The target was the putative HTH-type transcriptional regulator YvdT from Planococcus.

Target sequence: MNKKDKIISAAISVFRQKGIEKTTISDIVKEAGIAQGTFYLYFPSKMALMPAIAEILVGKMEDSLKRNVHSKDIAQQLTEIINALFEFTAENKDLTILMYSGLTQTSHLKDWELIYLPVYQWVENLLTIAQESNAIPSGIKIEYMARILIGMIEAAAEQNYLFNEQDPAKIKEFREELQKMIFRALSLPL

Starting minibinder: SLAEIFLERAERQMEMALEFLEDTSENNPDEKIAENLKFFIFFYKSLMKEKIRNIMKIEKQKQ

This is the structural model for those sequences.
């Protein structure tokens, strides 16, 4: 594991223990086993870590999608995406909450867009293939739909795992209604 | 602040949703498709508003 990754991992660990405000660069470098000067080679400040933490979370999301989406049929691909993102959110509650707690430390919404771009482009490719084969309507603007789909599924999963304690049966019910909503929007058979 | 960041993002996402509806209506006059997309966008906006409320609760716990 390279030094940049060691710093990010150590920062996540210390932030979980002490919270962002109480964490010092000294805490992070001690946890990482590196010199304080080495920290500054990679990050100009504690707050510069927040985009890197977001990159880790979204990278894990992208990996989960690629591991779990196997079908060539767009309806099944969408179902697999929903399931993968719900499972991802359930497995990464603490990291997601940490990211949101720290967002006041970043001033740039465009950093957020750049971090998600690989995931958006991956979904865009699936939707483009489906549109070219007439499986979804030709009038749907793929760039917007990809971003709306990811944002919607993510928000739905977070509502069920992060912000409410829902039993598995209610989560399954919500997931099914979400799938129906998405399928209707894309003119896919229920 | 967190509120400012999420308001800016929410405004951009709502603008994107409106552009999406407008573009789709102009390029696809099918009333059923348009109705389904309106409901879909309404649902999306509702989820985003609830997400913002929850994130703001996390911010208040630090005050």

All structures and binding effects here were computed, and experiments might show otherwise.

The first variant combined F43I and K51Y in the binder's second helix. Phe43 had touched the target's Met152, Leu178 and Met181 (throughout, positions up to 63 are the binder's and higher ones the target's). Lys51 had contacted Tyr100 and Ala155 and formed salt bridges with Glu154 and Glu158. With both swaps introduced, predicted affinity fell sharply. Ile43 reached only Met181, while Tyr51 hydrogen-bonded to Glu158 but gave up the charge pairs. Either loss could have contributed.

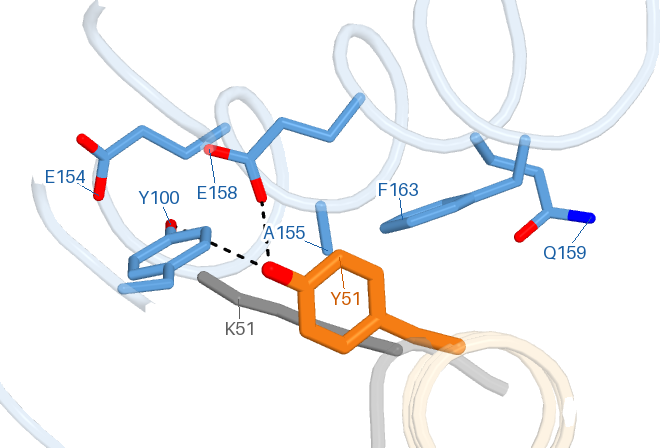
K51Y near Tyr100, Glu154, Glu158 and Phe163, with the old side chain gray, the new one orange and target residues blue. Each close-up shows one of several predicted models, with close polar atoms joined by dashes; some don't hold up in repeat predictions, and the text doesn't count them.

The next variant paired F43W with R9K and M16F in the first helix, where Arg9 had rested on Trp112 and Met16 on Tyr144 and Arg147. The modelled association deteriorated. Trp43 added Phe174 to its neighbors, but Lys9 found no steady partner and Phe16 only grazed Tyr144. The first helix's losses may have outweighed the larger ring's reach.

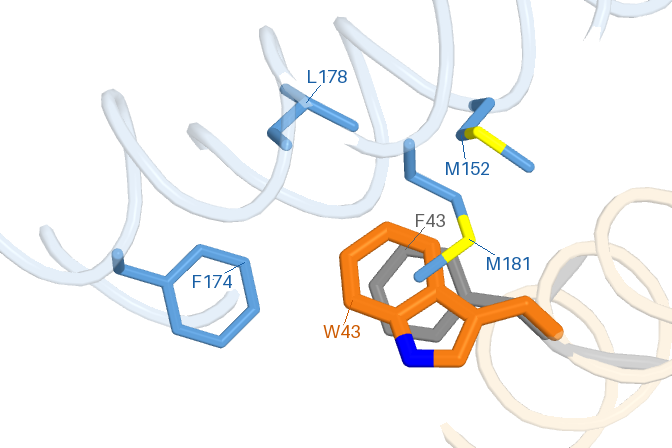
F43W among Met152, Phe174, Leu178 and Met181.

L37K replaced a second-helix leucine that lay against Ala185. In the prediction, this swap compromised binding. Lys37 made no lasting contact, and neighboring Asn36 lost its hydrogen bond to the Arg184 backbone. A charged side chain probably suited this nonpolar spot poorly.

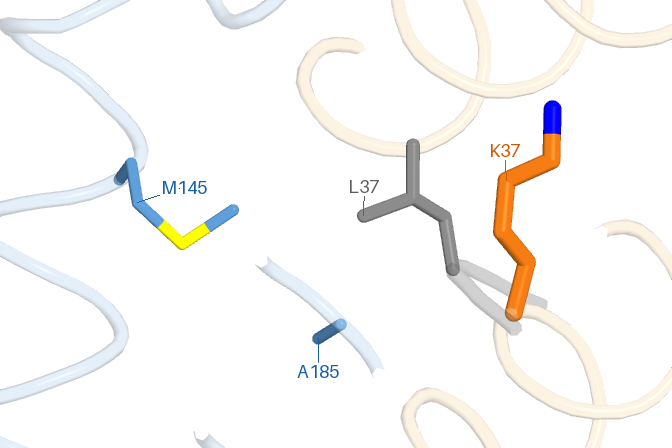
L37K beside Met145 and Ala185.

I33V shortened the side chain touching Pro137, and K51V removed the lysine paired with Glu154 and Glu158. This variant was expected to fall short of the working design in binding. Val33 still met Pro137, while Val51 lay against Gln159 and Phe163 in a shifted pose. The new packing may not have repaid the lost salt bridges in this setting.

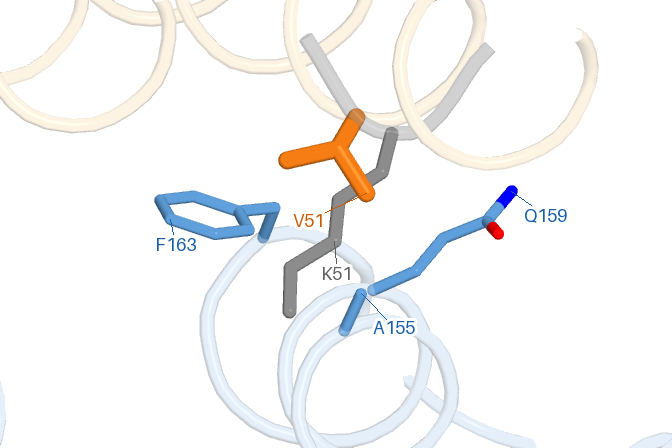
K51V near Ala155, Gln159 and Phe163, with the old binder laid onto the new pose.

R9M and M16V altered the contacts with Trp112, Tyr144 and Arg147. They came with F40I in the second helix, where Phe40 had filled a hydrophobic pocket of Met145, Ile148, Leu149, Met152, Met181, Ile182 and Ala185. Judged against the working design, the trio conferred diminished predicted binding. Met9 gained Leu109, but Val16 lost Arg147, and Ile40 kept only Met152, Ile182 and Ala185. An underfilled pocket was one plausible cause.

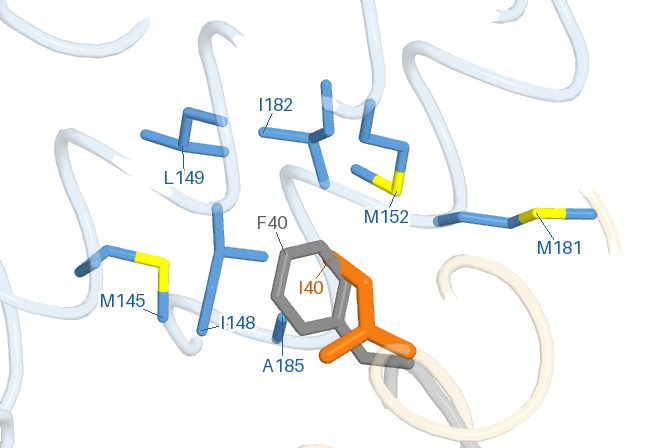
F40I among Met145, Ile148, Leu149, Met152, Met181, Ile182 and Ala185.

L2I changed a residue touching Leu103 and Thr104 at the start of the first helix, and L47W enlarged one facing Ala156 from the second. Carrying both, the modelled complex appeared far less stable. No reliable binding arrangement emerged. Tryptophan may have been too bulky so close to the target helix, though the swaps were not tested separately.

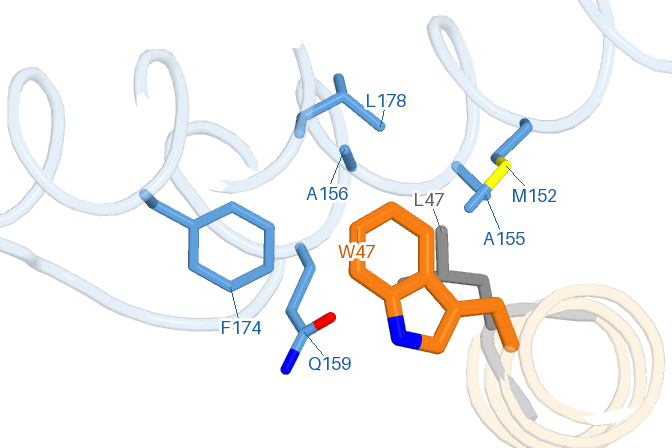
L47W near Met152, Ala156, Gln159 and Phe174.

F20L, N54A and K62L came together. Phe20, in the first helix, had touched Ile140, Tyr144, Met145 and Ile148. Late in the second, Asn54 had touched Phe163 and Lys62 had hydrogen-bonded to the Ser101 backbone. With these introduced, computed affinity held roughly steady. Leu20 exchanged Ile148 for Lys141, Ala54 kept Phe163, and Leu62 only brushed Ser101. Small gains and losses may have cancelled.

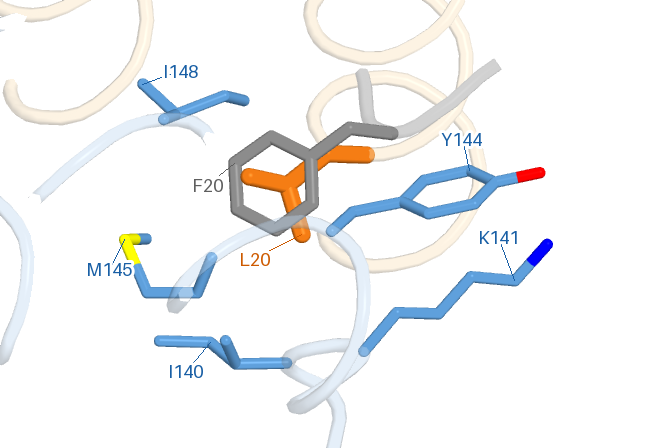
F20L beside Ile140, Lys141, Tyr144, Met145 and Ile148.

E8I changed a first-helix residue with no steady target partner, while F20Y added a hydroxyl to the ring by Tyr144 and Met145. The predicted association seemed to hold. Ile8 also stayed clear of the target. Tyr20 lost Ile140 but hydrogen-bonded to the Lys141 backbone, which perhaps accommodated its polar tip.

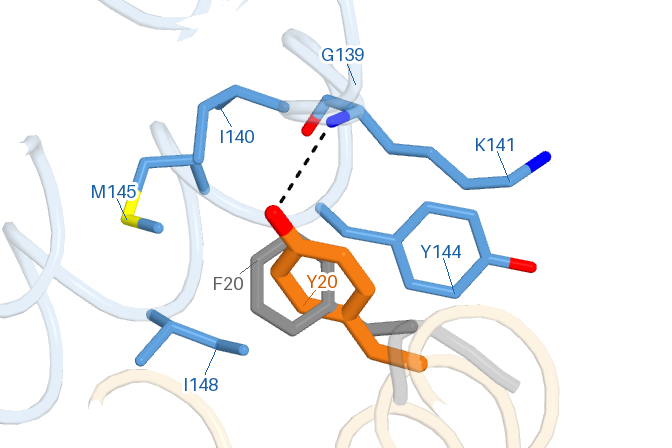
F20Y near Ile140, Lys141, Tyr144, Met145 and Ile148.

F20I put a branched side chain in place of the same ring, and N36L replaced the asparagine bonded to the Arg184 backbone. By the calculation, the pair severely compromised binding. The binder could not be placed with confidence. Leucine's side chain cannot make that hydrogen bond, and isoleucine branches close to the backbone, so either might have spoiled the fit.

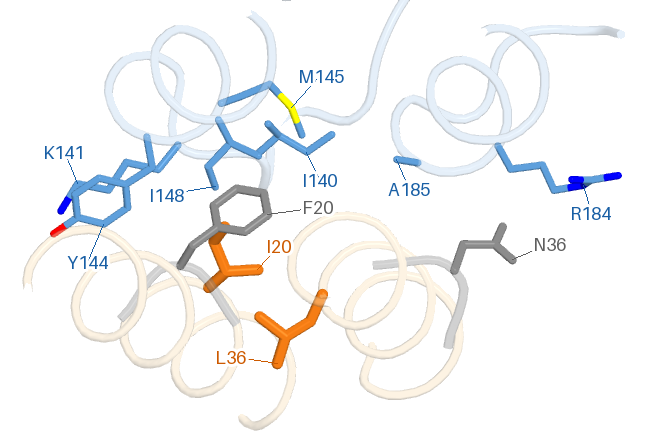
F20I and N36L near Tyr144, Met145, Ile148 and Arg184, with the variant laid onto the earlier design's pose.

F40Y added a hydroxyl to the ring in the pocket around Met152 and Ile182. Given this swap, the variant was expected to bind far more weakly than the working design. Tyr40 retained every pocket neighbor but Met181, and Lys51 lost its bridge to Glu154. Burying a hydroxyl without a hydrogen-bond partner was the likely penalty.

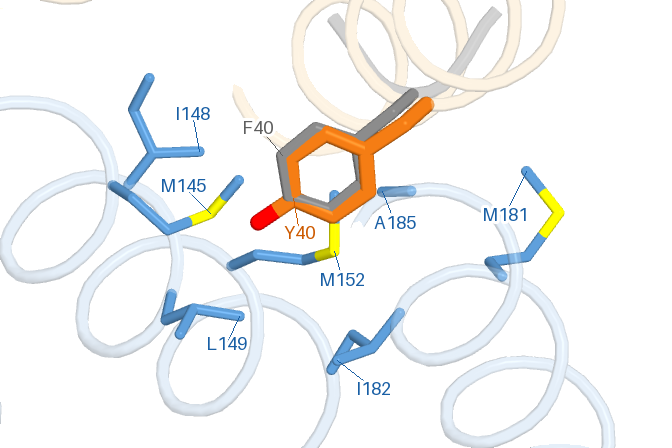
F40Y among Met145, Ile148, Leu149, Met152, Ile182 and Ala185.

F40L put a smaller nonpolar residue into that pocket. Judged against the working design, still the starting sequence, it conferred essentially no change in predicted binding. Leu40 lost Ile148 and Leu149 but kept the rest, and Leu47 reached Met152. The pocket apparently cared more about nonpolar filling than aromaticity.

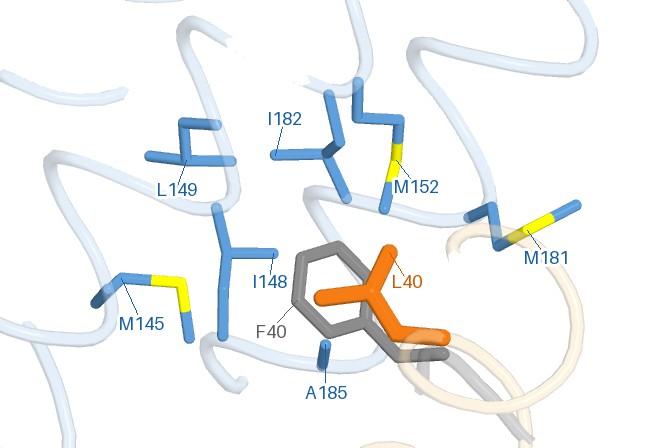
F40L among Met145, Ile148, Leu149, Met152, Met181 and Ile182.

L2M replaced the leucine on Leu103 and Thr104, and F43W enlarged the ring on Met152, Leu178 and Met181. Carrying these, the computed complex appeared more stable, and the variant became the working design. Met2 lay along Thr104 to Ser107, while Trp43 spanned Phe174, Glu177, Leu178 and Met181. Both covered more surface, a likely benefit, but F43W had also appeared in a poorer variant and could not be credited alone.

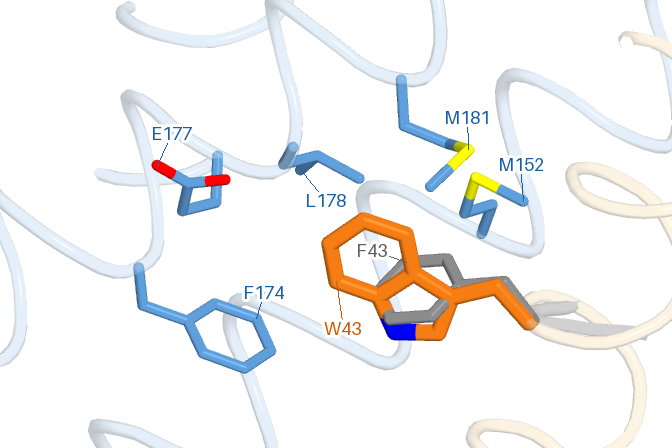
F43W near Met152, Phe174, Glu177, Leu178 and Met181.

The next swaps were I5F, F39D and K51V. Ile5, in the first helix, had touched Leu109, and Phe39, in the second, Met181; Lys51 still paired with Glu154 and Glu158. With all three introduced, predicted affinity rose, and they were carried forward. The pose shifted: Phe5 nestled among Tyr100, Leu103, Leu109 and Trp112, and Met2 moved onto Tyr100 and Phe163. Val51 met Ala155, Gln159 and Phe163, while Asp39 hardly reached Met181. The added aromatic packing may explain why losing Lys51 was tolerable this time.

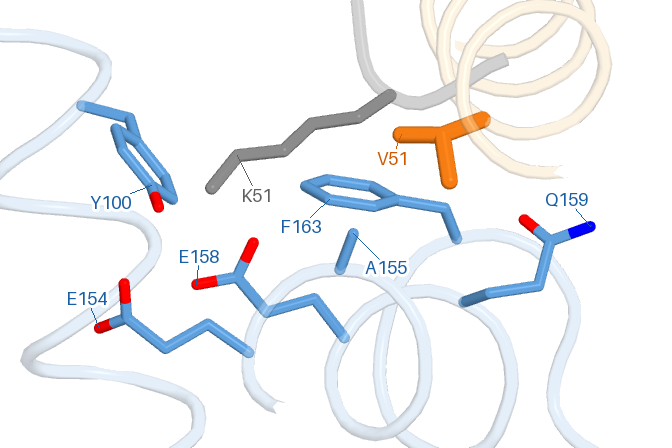
K51V near Tyr100, Glu154, Ala155, Glu158, Gln159 and Phe163.

R9K replaced an arginine that now hydrogen-bonded to Tyr100 and touched Leu109 and Trp112, and V51L lengthened the valine on Ala155, Gln159 and Phe163. The modelled association improved, making this the working design. Lys9 kept Leu109 and formed a salt bridge with Glu154, which it had not done in the earlier pose. Leu51 kept valine's neighbors. The restored charge pair, snugger packing or both could have helped.

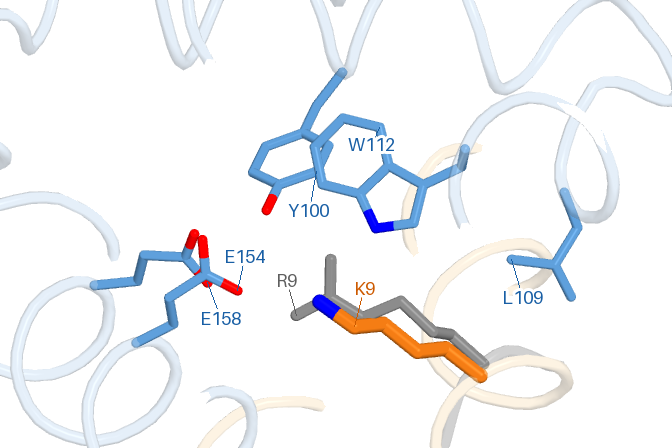
R9K near Tyr100, Leu109, Trp112, Glu154 and Glu158.

Q13E placed a negative charge in the first helix, where Gln13 had lightly contacted Arg147, Ile148 and Gly151. In the prediction, it compromised binding. Glu13 only grazed Arg147, forming no salt bridge, and Met2 and Phe6 lost Phe163 while Phe5 lost Tyr100. An unpaired charge may have unsettled the helix's seating.

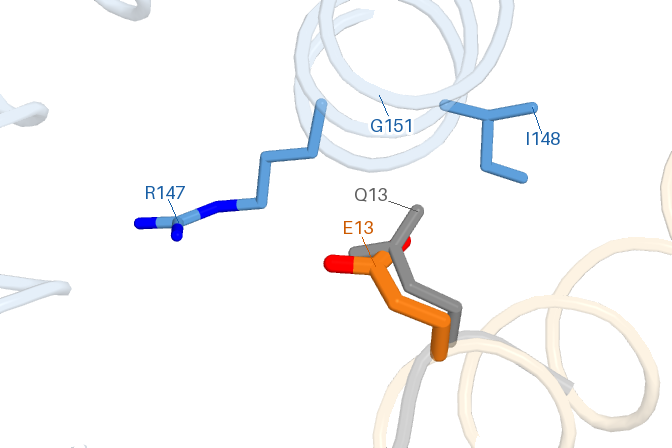
Q13E beside Arg147, Ile148 and Gly151.

F5W enlarged the ring among Tyr100, Thr104, Leu109 and Trp112. With it came M16F, at the methionine on Tyr144 and Arg147, and D39L, at the aspartate skimming Met181. Given these swaps, the variant was expected to fall far short of the working design in binding. Each new residue kept its predecessor's neighbors, and Trp5 added Leu103. Although Asn54 lost Asn164 and Asn28 its bond to the Gly139 backbone, the contacts did not explain so large a drop.

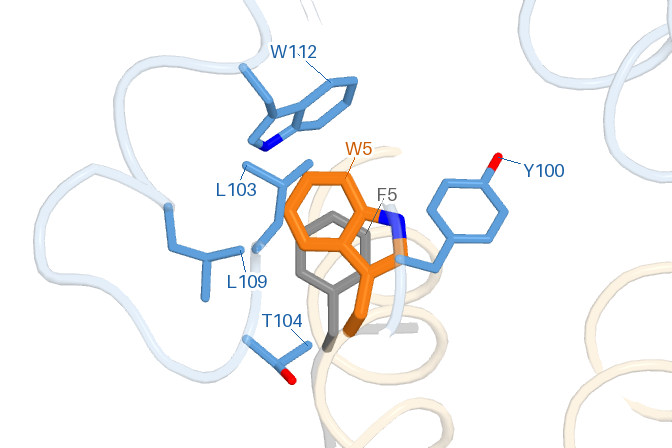
F5W among Tyr100, Leu103, Thr104, Leu109 and Trp112.

Q13D replaced the glutamine near Arg147, and L51R the leucine on Ala155, Gln159 and Phe163. Judged against the working design, they conferred diminished predicted binding. Asp13 had no steady contact, and Arg51 paired with Glu158 but left Gln159 and Phe163. The first helix shed the same aromatic contacts as with Q13E, suggesting that an acid at 13 was again part of the trouble.

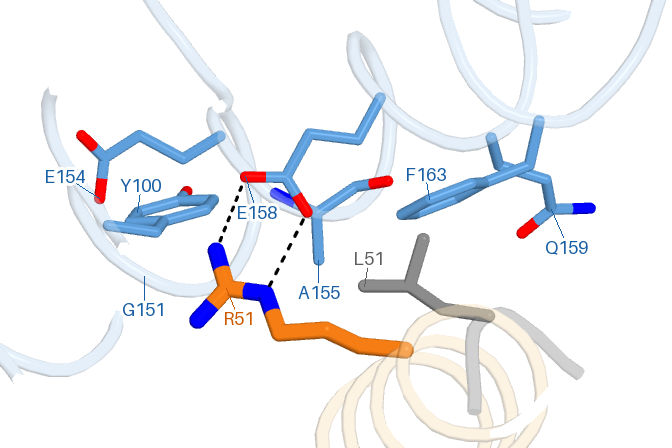
L51R near Glu154, Ala155, Glu158, Gln159 and Phe163.

F20L was then tried alone, replacing the ring against Ile140, Lys141, Tyr144, Met145 and Ile148. Carrying it, the modelled complex appeared more stable, and the swap was kept. Leu20 retained all but Tyr144, and Tyr44 gained a hydrogen bond to the Met152 backbone. The smaller side chain may have let the binder settle more comfortably, a benefit not seen among the earlier companions and background.

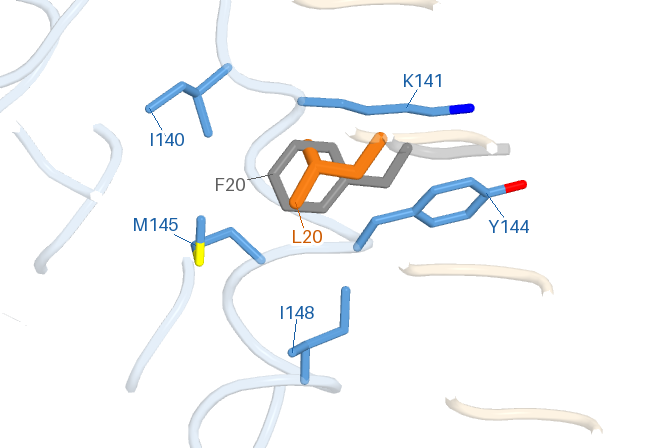
F20L among Ile140, Lys141, Tyr144, Met145 and Ile148.

That variant was the best overall, with far stronger predicted binding than the start and a confidently modelled interface. It carried L2M, I5F, R9K, F20L, F39D, F43W and K51L.

Final sequence: SMAEFFLEKAERQMEMALELLEDTSENNPDEKIAENLKDFIFWYKSLMKELIRNIMKIEKQKQ

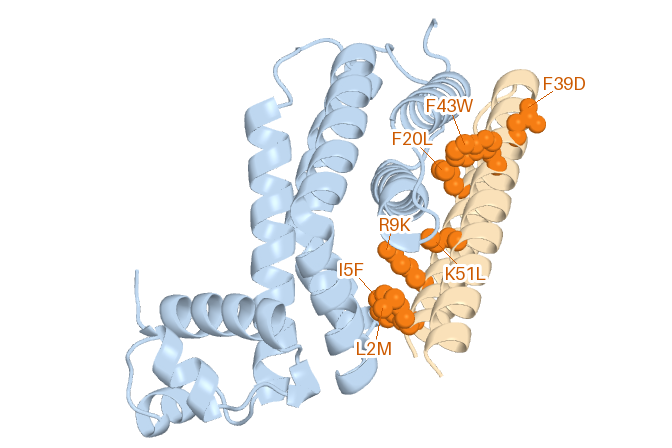
The final complex, with the target pale blue, the binder pale orange and side chains that differ from the start as orange spheres.

The predictions favored a largely hydrophobic interface across both binder helices. Position 40 needed phenylalanine or leucine in the pocket around Met152 and Ile182, supported by Leu37 on Ala185, Tyr44 by Ile148, Trp43 toward Phe174 and Leu47 on Ala156. Leucine suited position 20 against Ile140 and Met145, and Met16 lay on Tyr144 and Arg147. At the other end, Met2, Phe5, Phe6 and Leu51 covered the patch formed by Tyr100, Leu109, Trp112 and Phe163, though most of these were never tested singly. Polar partners completed the fit: Lys9 with Glu154, Arg12 with Glu113, Glu19 with Tyr144, and Asn36 and Asp39 with Arg184.

The clearest things to avoid were tyrosine at 40, lysine at 37 and an acid at 13. Larger aromatics at 5, 16 and 47, isoleucine at 20 or 40, and leucine at 36 appeared only in poorer combinations, so the predictions counted against them less firmly.